# Substitutions in a minibinder against prephenate dehydratase

One isoleucine on a strand of prephenate dehydratase offers a binder two kinds of contact at once: a backbone available for hydrogen bonding and a greasy side chain to lean on. This enzyme, from Clostridia, is the target of the 89-residue minibinder examined here. All structures and binding outcomes below are computational estimates, and none has been measured.

The target sequence, possibly a single domain: MKGIAYLGPRGTYSHEAATIWGQRAGQDSFLACPDLPGVLAAVLQGQAAAAILPVENSIEGAVNLTLDLVLENPELQVIGEVVLPVHHCLISRAGDLATIREVWSHPQALAQCRHYLAQNLPGVITRPATSTAAAADQARQQPYLAAIASNFAAEVYQLPVLAAGIEDYPDNKTRFWVLGRENLHLPGPYKTSLVVAAVANRPGSLYAILKDFAAAGINLTRIESRPTKQELGEYLFFIDCEGRATEPPLREVLVGLKAKTSLLSILGSYARDGGGTSGQ

The starting binder: MSLLELFREMDISLILRIRLDDEDRELTFFKRDGSRIVVVVDDDGAALVELFDEYNDVVRSDKIKVTMSEVVYAFIEVFDIVDELRERQ

The two are predicted to dock like this:
């Protein structure tokens, strides 16, 4: 039985997303991979049935490597998504805050908790780690260390949570795509992820694309622009919209867009996650 | 003050990427210097517009009455402005 590949180590938000998808897909086997290309390769090589890839974070934006990997591997489809709220915890074996000498975490997590650290642990040494999970593993081994990681990581590494919800404002979410070869046909509603390329030096090119969706009454749920590196003057737009690519009215919109864009790629149609309502 | 006028005061000349997320009712402009402008629209048509610096500190916060549709139109206008500025370089 093939499992779910995710960016390791154990206790990462990717691991948590994989477990959530596993519950929906009826899968309980997980493969930790050392990097994002390896996560996708596990599916391509038949070692896993699905790959969990972080695609965007509400503070840091798009994960460009994920977008590149998806575009480079069109034989795989986006078959689902998992949206996780990012809530940081201070986790440690220490008895109280005064005994903590160092706080470890991924640089992004340290930055997202800067106000809490200044207020509650003034003068503490912060150390970058390769992941929040790696920081949690270090804190497990040394009682004067604390890590900033998820509640999930605290459970995986069996560490006390000294403080929860220490992230700065505003709330942060990470969205993961599930890539695979076969759709599970989960209950809807559905959305479709797609990519179009538009000519950047032609005013109104974005409007022309959006007009077609609006004229058909199709709600867009996400638009993100990314300049291309391959050709001067092109932008890629990653678009999520309601509906399935094979059904009207979206099917007809996509036919029309193909005629007016230099690239149209349908990444997949899948059941939407409720955003901020985990386990749904 | 219009949403576009507010964005211009926050210096849209450095915008690298633009993200619109209708599910979270959020628009984000990611700027080259690591800062960002974030607009979150509530159900009552009020938006909180915040400029975050490269250290993730809020350096400006404004409330404005806008609908999500008005945010989408502002997104389109900012994209056209940013695209035009790139062409002049």
């Amino acid at each position: 039985m093939k499992g779910i590949a995710y960016l390791g180590p154990r206790g990462t938000y990717s691991h948590e997303a994989a477990t959530i998808w596993g519950q929906r897909a009826g899968q309980d086997s997980f493969l930790a991979c050392p990097d994002l290309p390896g996560v996708l390769a596990a599916v391509l090589q038949g070692q896993a049935a699905a790959a969990i890839l972080p695609v965007e974070n509400s503070i840091e934006g798009a994960v460009n490597l994920t977008l590149d990997l998806v575009l480079e591997n069109p034989e795989l489809q986006v078959i689902g998504e998992v949206v996780l709220p990012v809530h940081h915890c201070l986790i440690s074996r220490a008895g109280d805050l005064a005994t903590i000498r160092e706080v470890w975490s991924h640089p992004q997590a340290l930055a997202q908790c800067r106000h809490y650290l200044a207020q509650n642990l003034p003068g503490v040494i912060t150390r970058p780690a390769t992941s929040t999970a790696a920081a949690a593993d270090q804190a497990r081994q040394q009682p004067y260390l604390a890590a900033i990681a998820s509640n999930f990581a605290a459970e995986v590494y069996q560490l006390p949570v000294l403080a929860a919800g220490i992230e700065d404002y505003p709330d942060n979410k990470t969205r993961f795509w599930v890539l695979g070869r076969e759709n599970l046909h989960l209950p809807g509603p559905y959305k479709t992820s797609l990519v179009v390329a538009a000519v950047a030096n032609r005013p109104g090119s974005l409007y022309a694309i959006l007009k077609d969706f609006a004229a058909a009454g199709i709600n867009l749920t996400r638009i993100e622009s990314r300049p291309t590196k391959q050709e001067l003057g092109e932008y890629l737009f990653f678009i999520d919209c309601e509906g399935r690519a094979t059904e009207p009215p979206l099917r007809e919109v996509l036919v029309g867009l193909k005629a007016k864009t230099s690239l149209l790629s349908i990444l997949g149609s899948y059941a939407r996650d409720g955003g901020g309502t985990s386990g749904q | 003050m219009s949403l576009l006028e507010l964005f211009r005061e926050m210096d849209i000349s450095l915008i690298l990427r633009i993200r619109l997320d209708d599910e979270d009712r959020e628009l984000t402009f990611f700027k080259r210097d690591g800062s960002r402008i974030v607009v979150v629209v509530d159900d009552d048509g009020a938006a909180l517009v915040e400029l975050f610096d490269e250290y993730n500190d809020v350096v400006r916060s404004d409330k404005i009455k806008v609908t999500m549709s008005e945010v989408v139109y502002a997104f389109i206008e900012v994209f056209d402005i940013v695209d035009e500025l790139r062409e002049r370089q």

That isoleucine is target I223. The binder's first strand and the following loop pair with the target backbone at T221, I223 and S225, while its second helix lies against target L206, Y207, L210 and Y235. Each candidate is made from the running best, initially the starting binder, and compared with it.

## D22L

What happens when leucine replaces binder D22, a loop residue sharing a backbone hydrogen bond with target T221? The candidate is predicted to bind better and becomes the running best. L22 keeps the bond and also rests against target L220 and T221, so the benefit probably comes from added nonpolar contact.

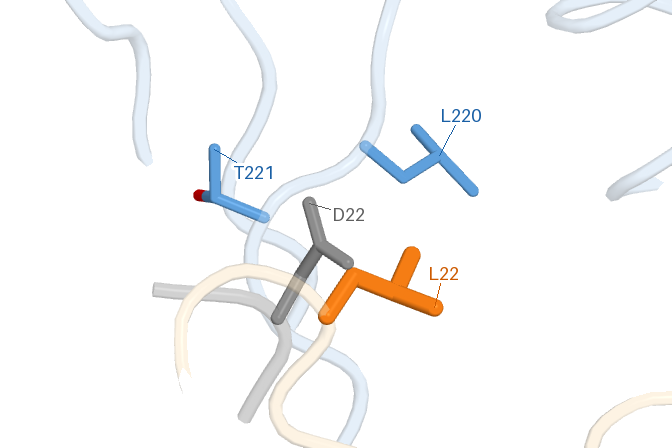
D22L beside target L220 and T221, with the old side chain in gray, the new one in orange and target residues in blue. Only one of the repeated predictions is pictured each time, with dashes for its possible hydrogen bonds; a bond that most other predictions lack is treated as absent in the text.

## L20M/R36V/N56H

Binder L20, on the first strand, pairs with and presses against target I223, while R36 on the third strand and N56 in a loop touch target I59. What if all three change? Predicted affinity is about the same, and the running best stays. M20 preserves leucine's contacts, V36 has no steady partner, and H56 only grazes target A111 and Y169. The lost I59 contacts appear to matter little.

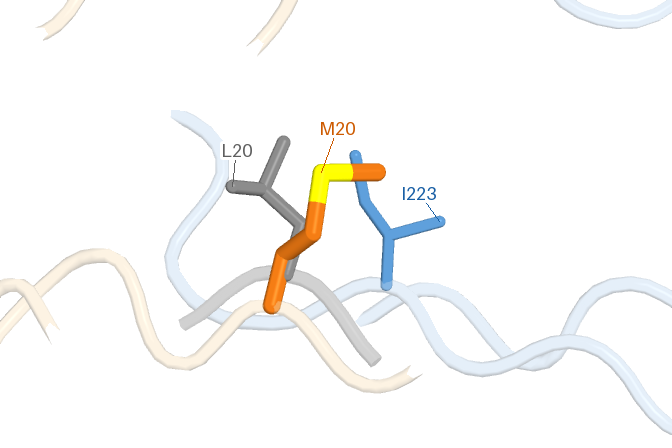
L20M next to target I223.

## I18E/L20E/F79N

Binder I18 and L20 pair with target S225 and I223, and F79 on the second helix meets target L206, Y235 and F237. How do polar replacements fare? The candidate is predicted to bind far worse, and it cannot be placed reliably on the target. Stripping hydrophobic surface from both strand and helix is a plausible cause, though no single substitution can be blamed.

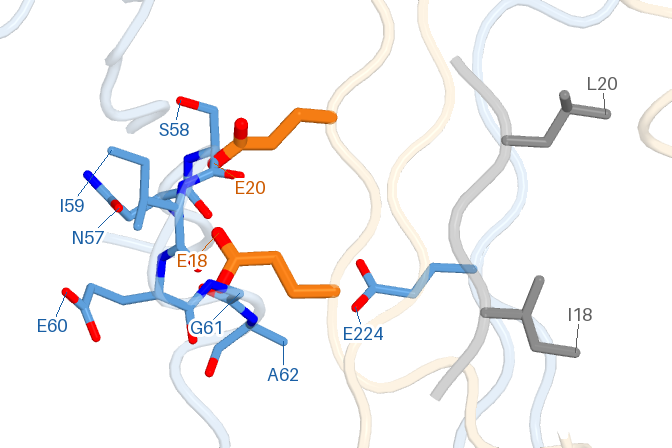
I18E and L20E laid onto the earlier design's pose, near target N57 through A62 and E224.

## F75W

How does tryptophan compare with binder F75, a helix residue lying against target L206 and I223? Predicted affinity is lower. W75 keeps both partners and reaches target L210, but binder I18 and D83 lose hydrogen bonds to target S225 and N201, respectively. The larger ring may nudge the rest of the interface out of place.

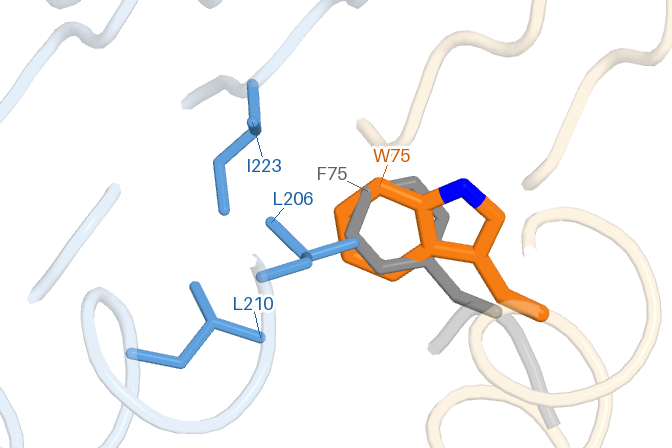
F75W among target L206, L210 and I223.

## I76E

Next along the helix, binder I76 touches target Y207 and L210. What does glutamate do here? It is predicted to be damaging. E76 retains Y207 but loses L210, which suggests that a charged group is a poor match for this hydrophobic face of the target helix.

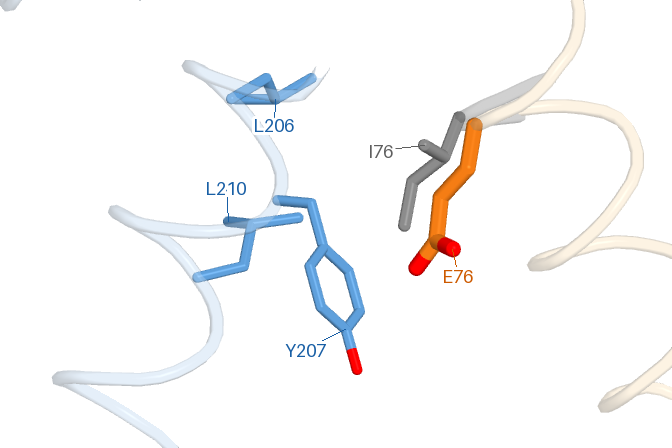
I76E facing target L206, Y207 and L210.

## L20M/I76K/D83N

Binder L20 contacts target I223, and I76 contacts Y207 and L210. Binder D83, farther along the helix, touches target A200 and Y235 and hydrogen bonds to the backbone of N201. What comes of substituting them together? Predicted affinity is far lower, with no dependable bound arrangement. Since L20M is tolerated in an earlier combination, lysine at the hydrophobic position 76 is the likelier culprit, although D83N may contribute.

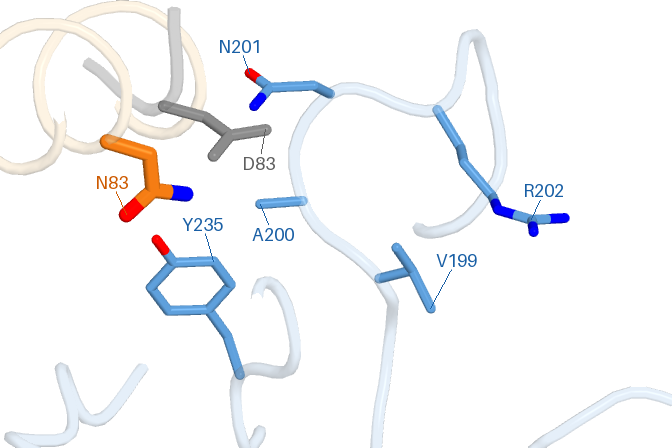
D83N with target V199, A200, N201, R202 and Y235.

## I18G

Binder I18 hydrogen bonds to target S225 through its backbone. What if its side chain is removed? The candidate is predicted to bind far better, and I18G joins D22L in the running best.

G18 keeps the bonds to S225. Binder L16 gains a hydrogen bond from its backbone to target Y235, and binder F79 now reaches S225, although some contacts elsewhere disappear. Glycine is usually unfavorable in a strand, but here the loss of bulk may let the binder settle closer to the target.

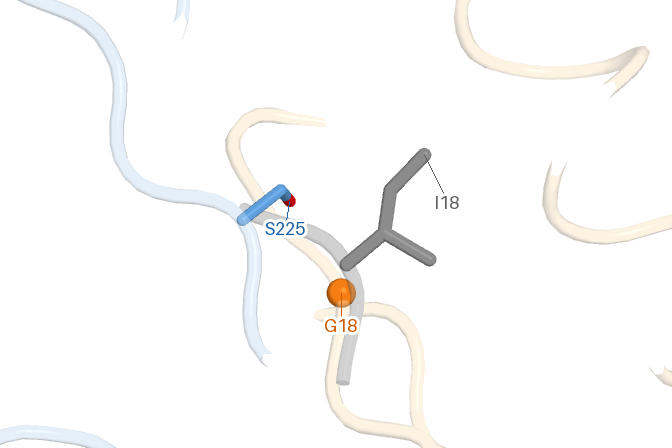
I18G opposite target S225.

## D83Q

In the new running best, binder D83 only brushes target G233 and Y235. Does glutamine make a difference? Predicted affinity is essentially unchanged, so D83 stays. Q83 hydrogen bonds to target N201 and touches G233. These bonds may merely replace those the groups would make with water.

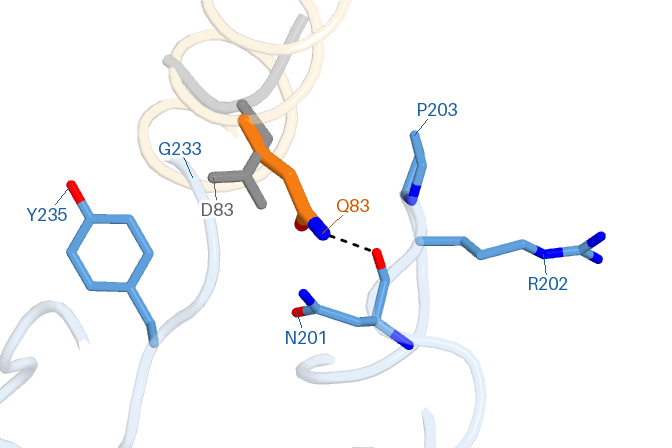
D83Q near target N201, R202, P203, G233 and Y235.

## I76N

Binder I76 now lies against target L206, Y207 and L210. How does asparagine serve in its place? The substitution is predicted to be severely damaging. N76 holds on to Y207 alone, and its small polar side chain probably leaves the target leucines poorly covered.

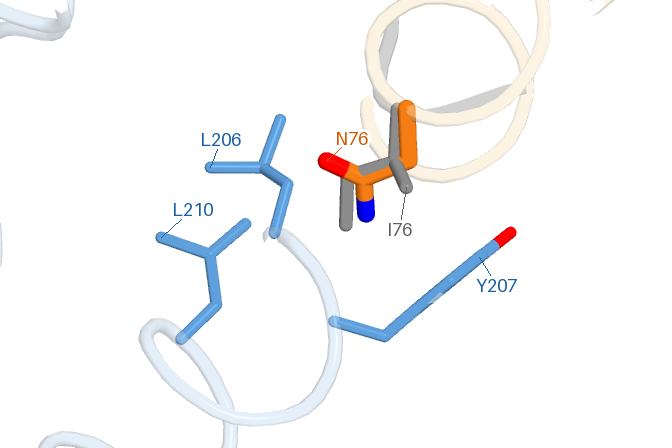
I76N alongside target L206, Y207 and L210.

## L20R

What is the effect of arginine at binder L20, the strand partner of target I223? Predicted affinity is much lower, and no convincing complex emerges. With methionine tolerated and glutamate part of another heavy loss, this position seems to need an uncharged, hydrophobic side chain against I223.

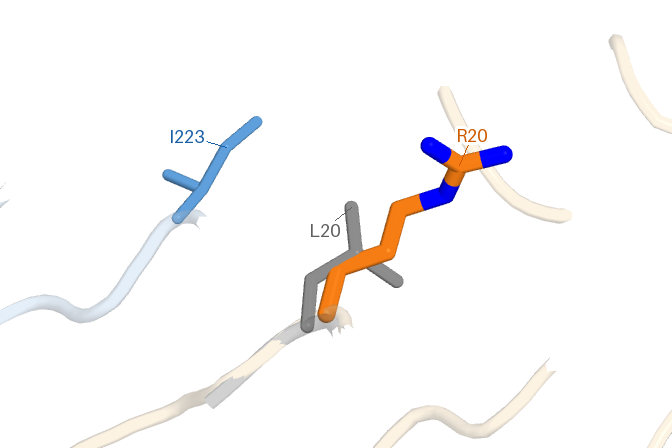
L20R with target I223.

## L22N

Binder L22 rests on target L220 and T221 and shares a backbone hydrogen bond with the latter. What does asparagine bring? The candidate is predicted to bind worse. N22 keeps the T221 contacts and adds hydrogen bonds to target N219 and the backbone of L220, but gives up the packing against L220. Both aspartate and asparagine trail leucine, so nonpolar contact appears to be worth more here.

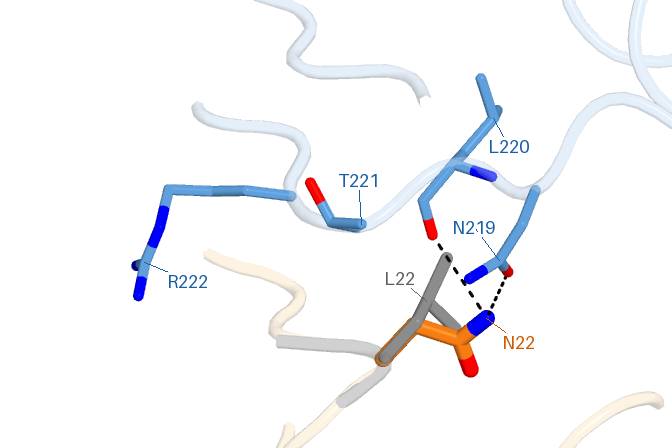
L22N beside target N219, L220, T221 and R222.

## I76Q

How does glutamine fare at binder I76, against target L206, Y207 and L210? Predicted affinity is far lower. Q76 still reaches all of these residues, while binder L16 loses its hydrogen bond to target Y235. Reaching the patch is apparently not enough, perhaps because burying an amide against hydrocarbon costs it favorable contact with water.

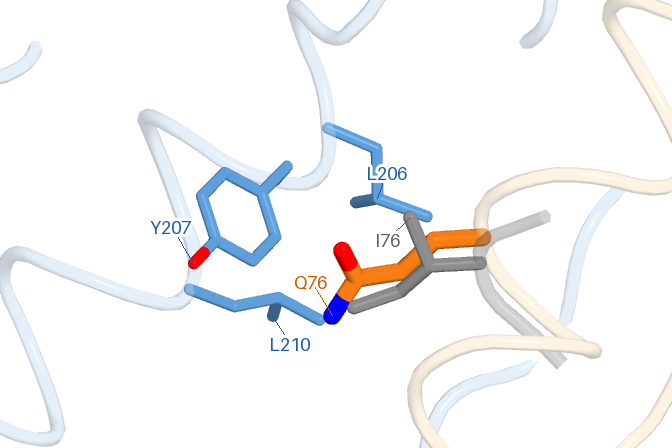
I76Q against target L206, Y207 and L210.

## R17S/F30W/D83Q

On the first strand, binder R17 forms a salt bridge with target E224 and a hydrogen bond to the backbone of E60. Binder F30, on the second strand, touches target E60 and G61, and binder D83 skims G233 and Y235. What happens when all three are replaced? The combination is predicted to be advantageous and is carried forward whole as the running best.

W30 spreads over target I59, E60 and G61 and hydrogen bonds to the backbone of I59. Q83 bonds to the backbone of target G233, while S17 gives up the salt bridge and makes only faint contact. D83Q alone changes little, and tryptophan's broader coverage is a plausible source of the gain, but its effect cannot be separated from the others.

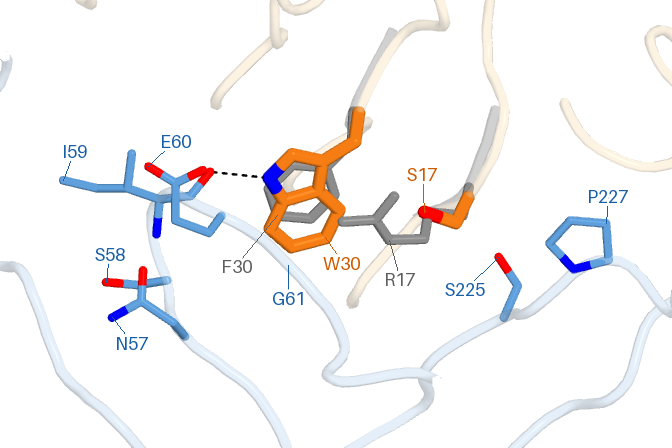
F30W and R17S with target N57 through G61, S225 and P227.

## D21T/R36P/I76L

Binder D21, on the first strand, forms a salt bridge with target R222, while R36 touches target I59 and I76 covers L206, Y207 and L210. How does this trio of substitutions fare? It is predicted to bind far worse.

The R222 salt bridge disappears, as does the one between binder D24 and target K173. P36 has no lasting target contact, whereas L76 keeps isoleucine's partners. Lost charge pairing could be responsible, as could proline distorting the third strand or leucine's different shape.

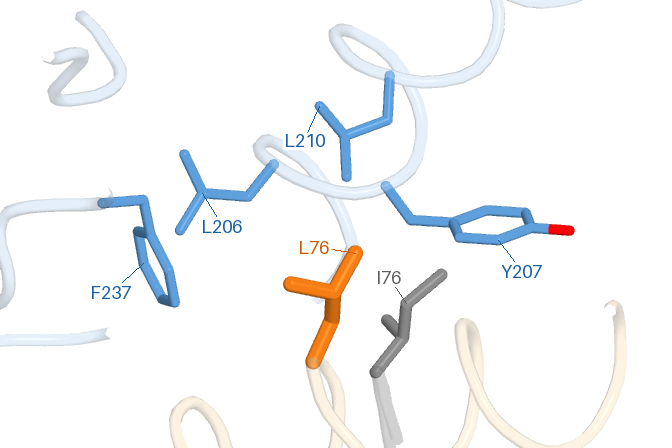
I76L among target L206, Y207, L210 and F237.

## F79D

Binder F79 now sits against target S225 and Y235. What if aspartate takes over? Predicted affinity is lower. D79 contacts target L206 and F237 instead, and the likely cost is trading an aromatic ring for a charge in nonpolar surroundings.

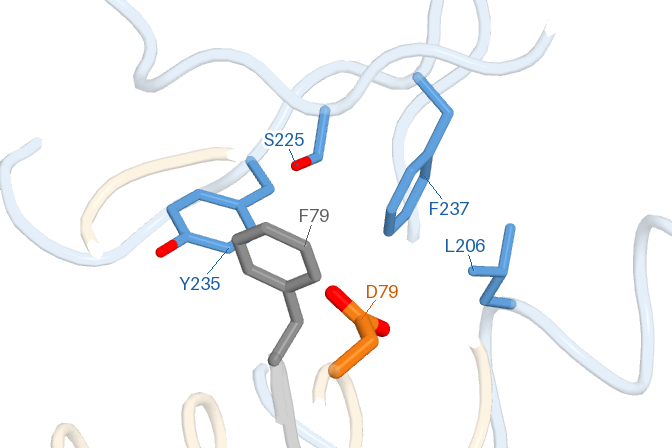
F79D with target L206, S225, Y235 and F237.

## R36M

What does methionine do at binder R36, which leans on target I59? It is predicted to be tolerated, without displacing the running best. M36 makes no consistent target contact, and binder W30 loses its hydrogen bond to I59 and its contact with target E60 and G61. The contacts do not explain why these losses cost so little.

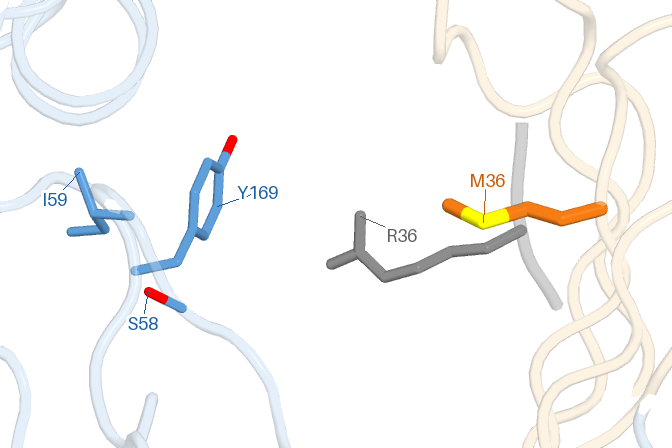
R36M near target S58, I59 and Y169.

## D80A

Binder D80, on the second helix, touches P203 in a target loop. How does alanine compare? Predicted affinity holds level, and D80 is retained. A80 still touches P203, suggesting that the carboxylate adds little.

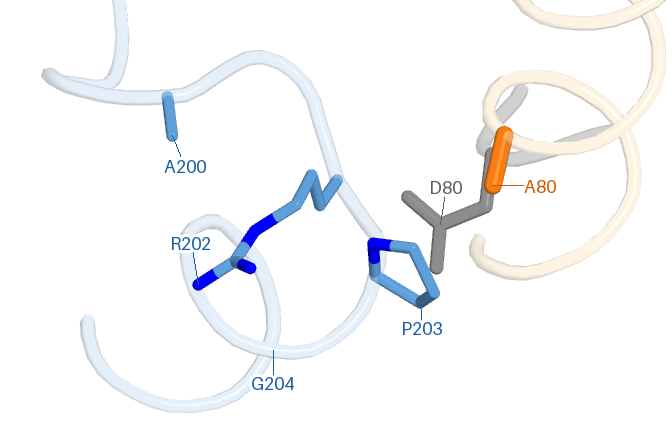
D80A beside target A200, R202, P203 and G204.

## R17S/I18G/D22L/F30W/D83Q together

The best design of the series carries these five substitutions. It has a confidently modelled interface and is predicted to bind far better than the starting binder.

Its sequence: MSLLELFREMDISLILSGRLDLEDRELTFWKRDGSRIVVVVDDDGAALVELFDEYNDVVRSDKIKVTMSEVVYAFIEVFDIVQELRERQ

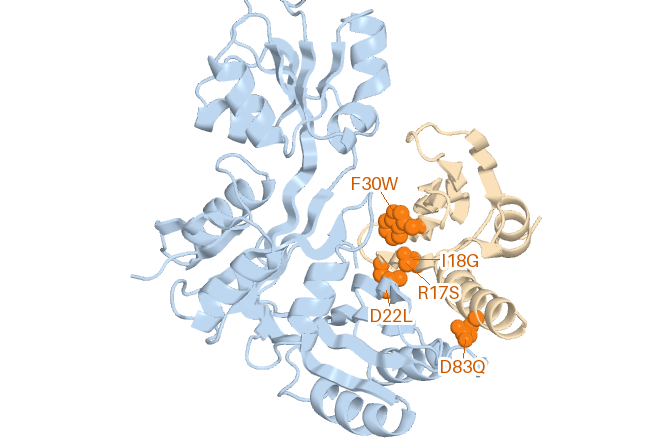
The whole final complex, with the target in pale blue, the binder in pale orange and side chains that differ from the start as orange spheres.

## What this target wants from a binder

The predictions favor a binder that pairs its backbone with target T221, I223 and S225. Along that stretch of the binder, they prefer glycine to isoleucine at 18, a hydrophobic residue such as leucine at 20, and leucine at 22 to cover target L220.

On the binder helix, they favor well-fitted nonpolar side chains: phenylalanine rather than tryptophan at 75, isoleucine at 76 against target L206, Y207 and L210, and phenylalanine at 79. Binder W30 and the salt bridges from binder D21 and D24 to target R222 and K173 also belong to the best design, though their support comes only from combined substitutions. Binder positions 36, 80 and 83 allow some variety.

The predictions argue against polar or charged side chains at binder positions 20, 22, 76 and 79, even when they keep contacts or add hydrogen bonds, and more tentatively against proline in the third strand.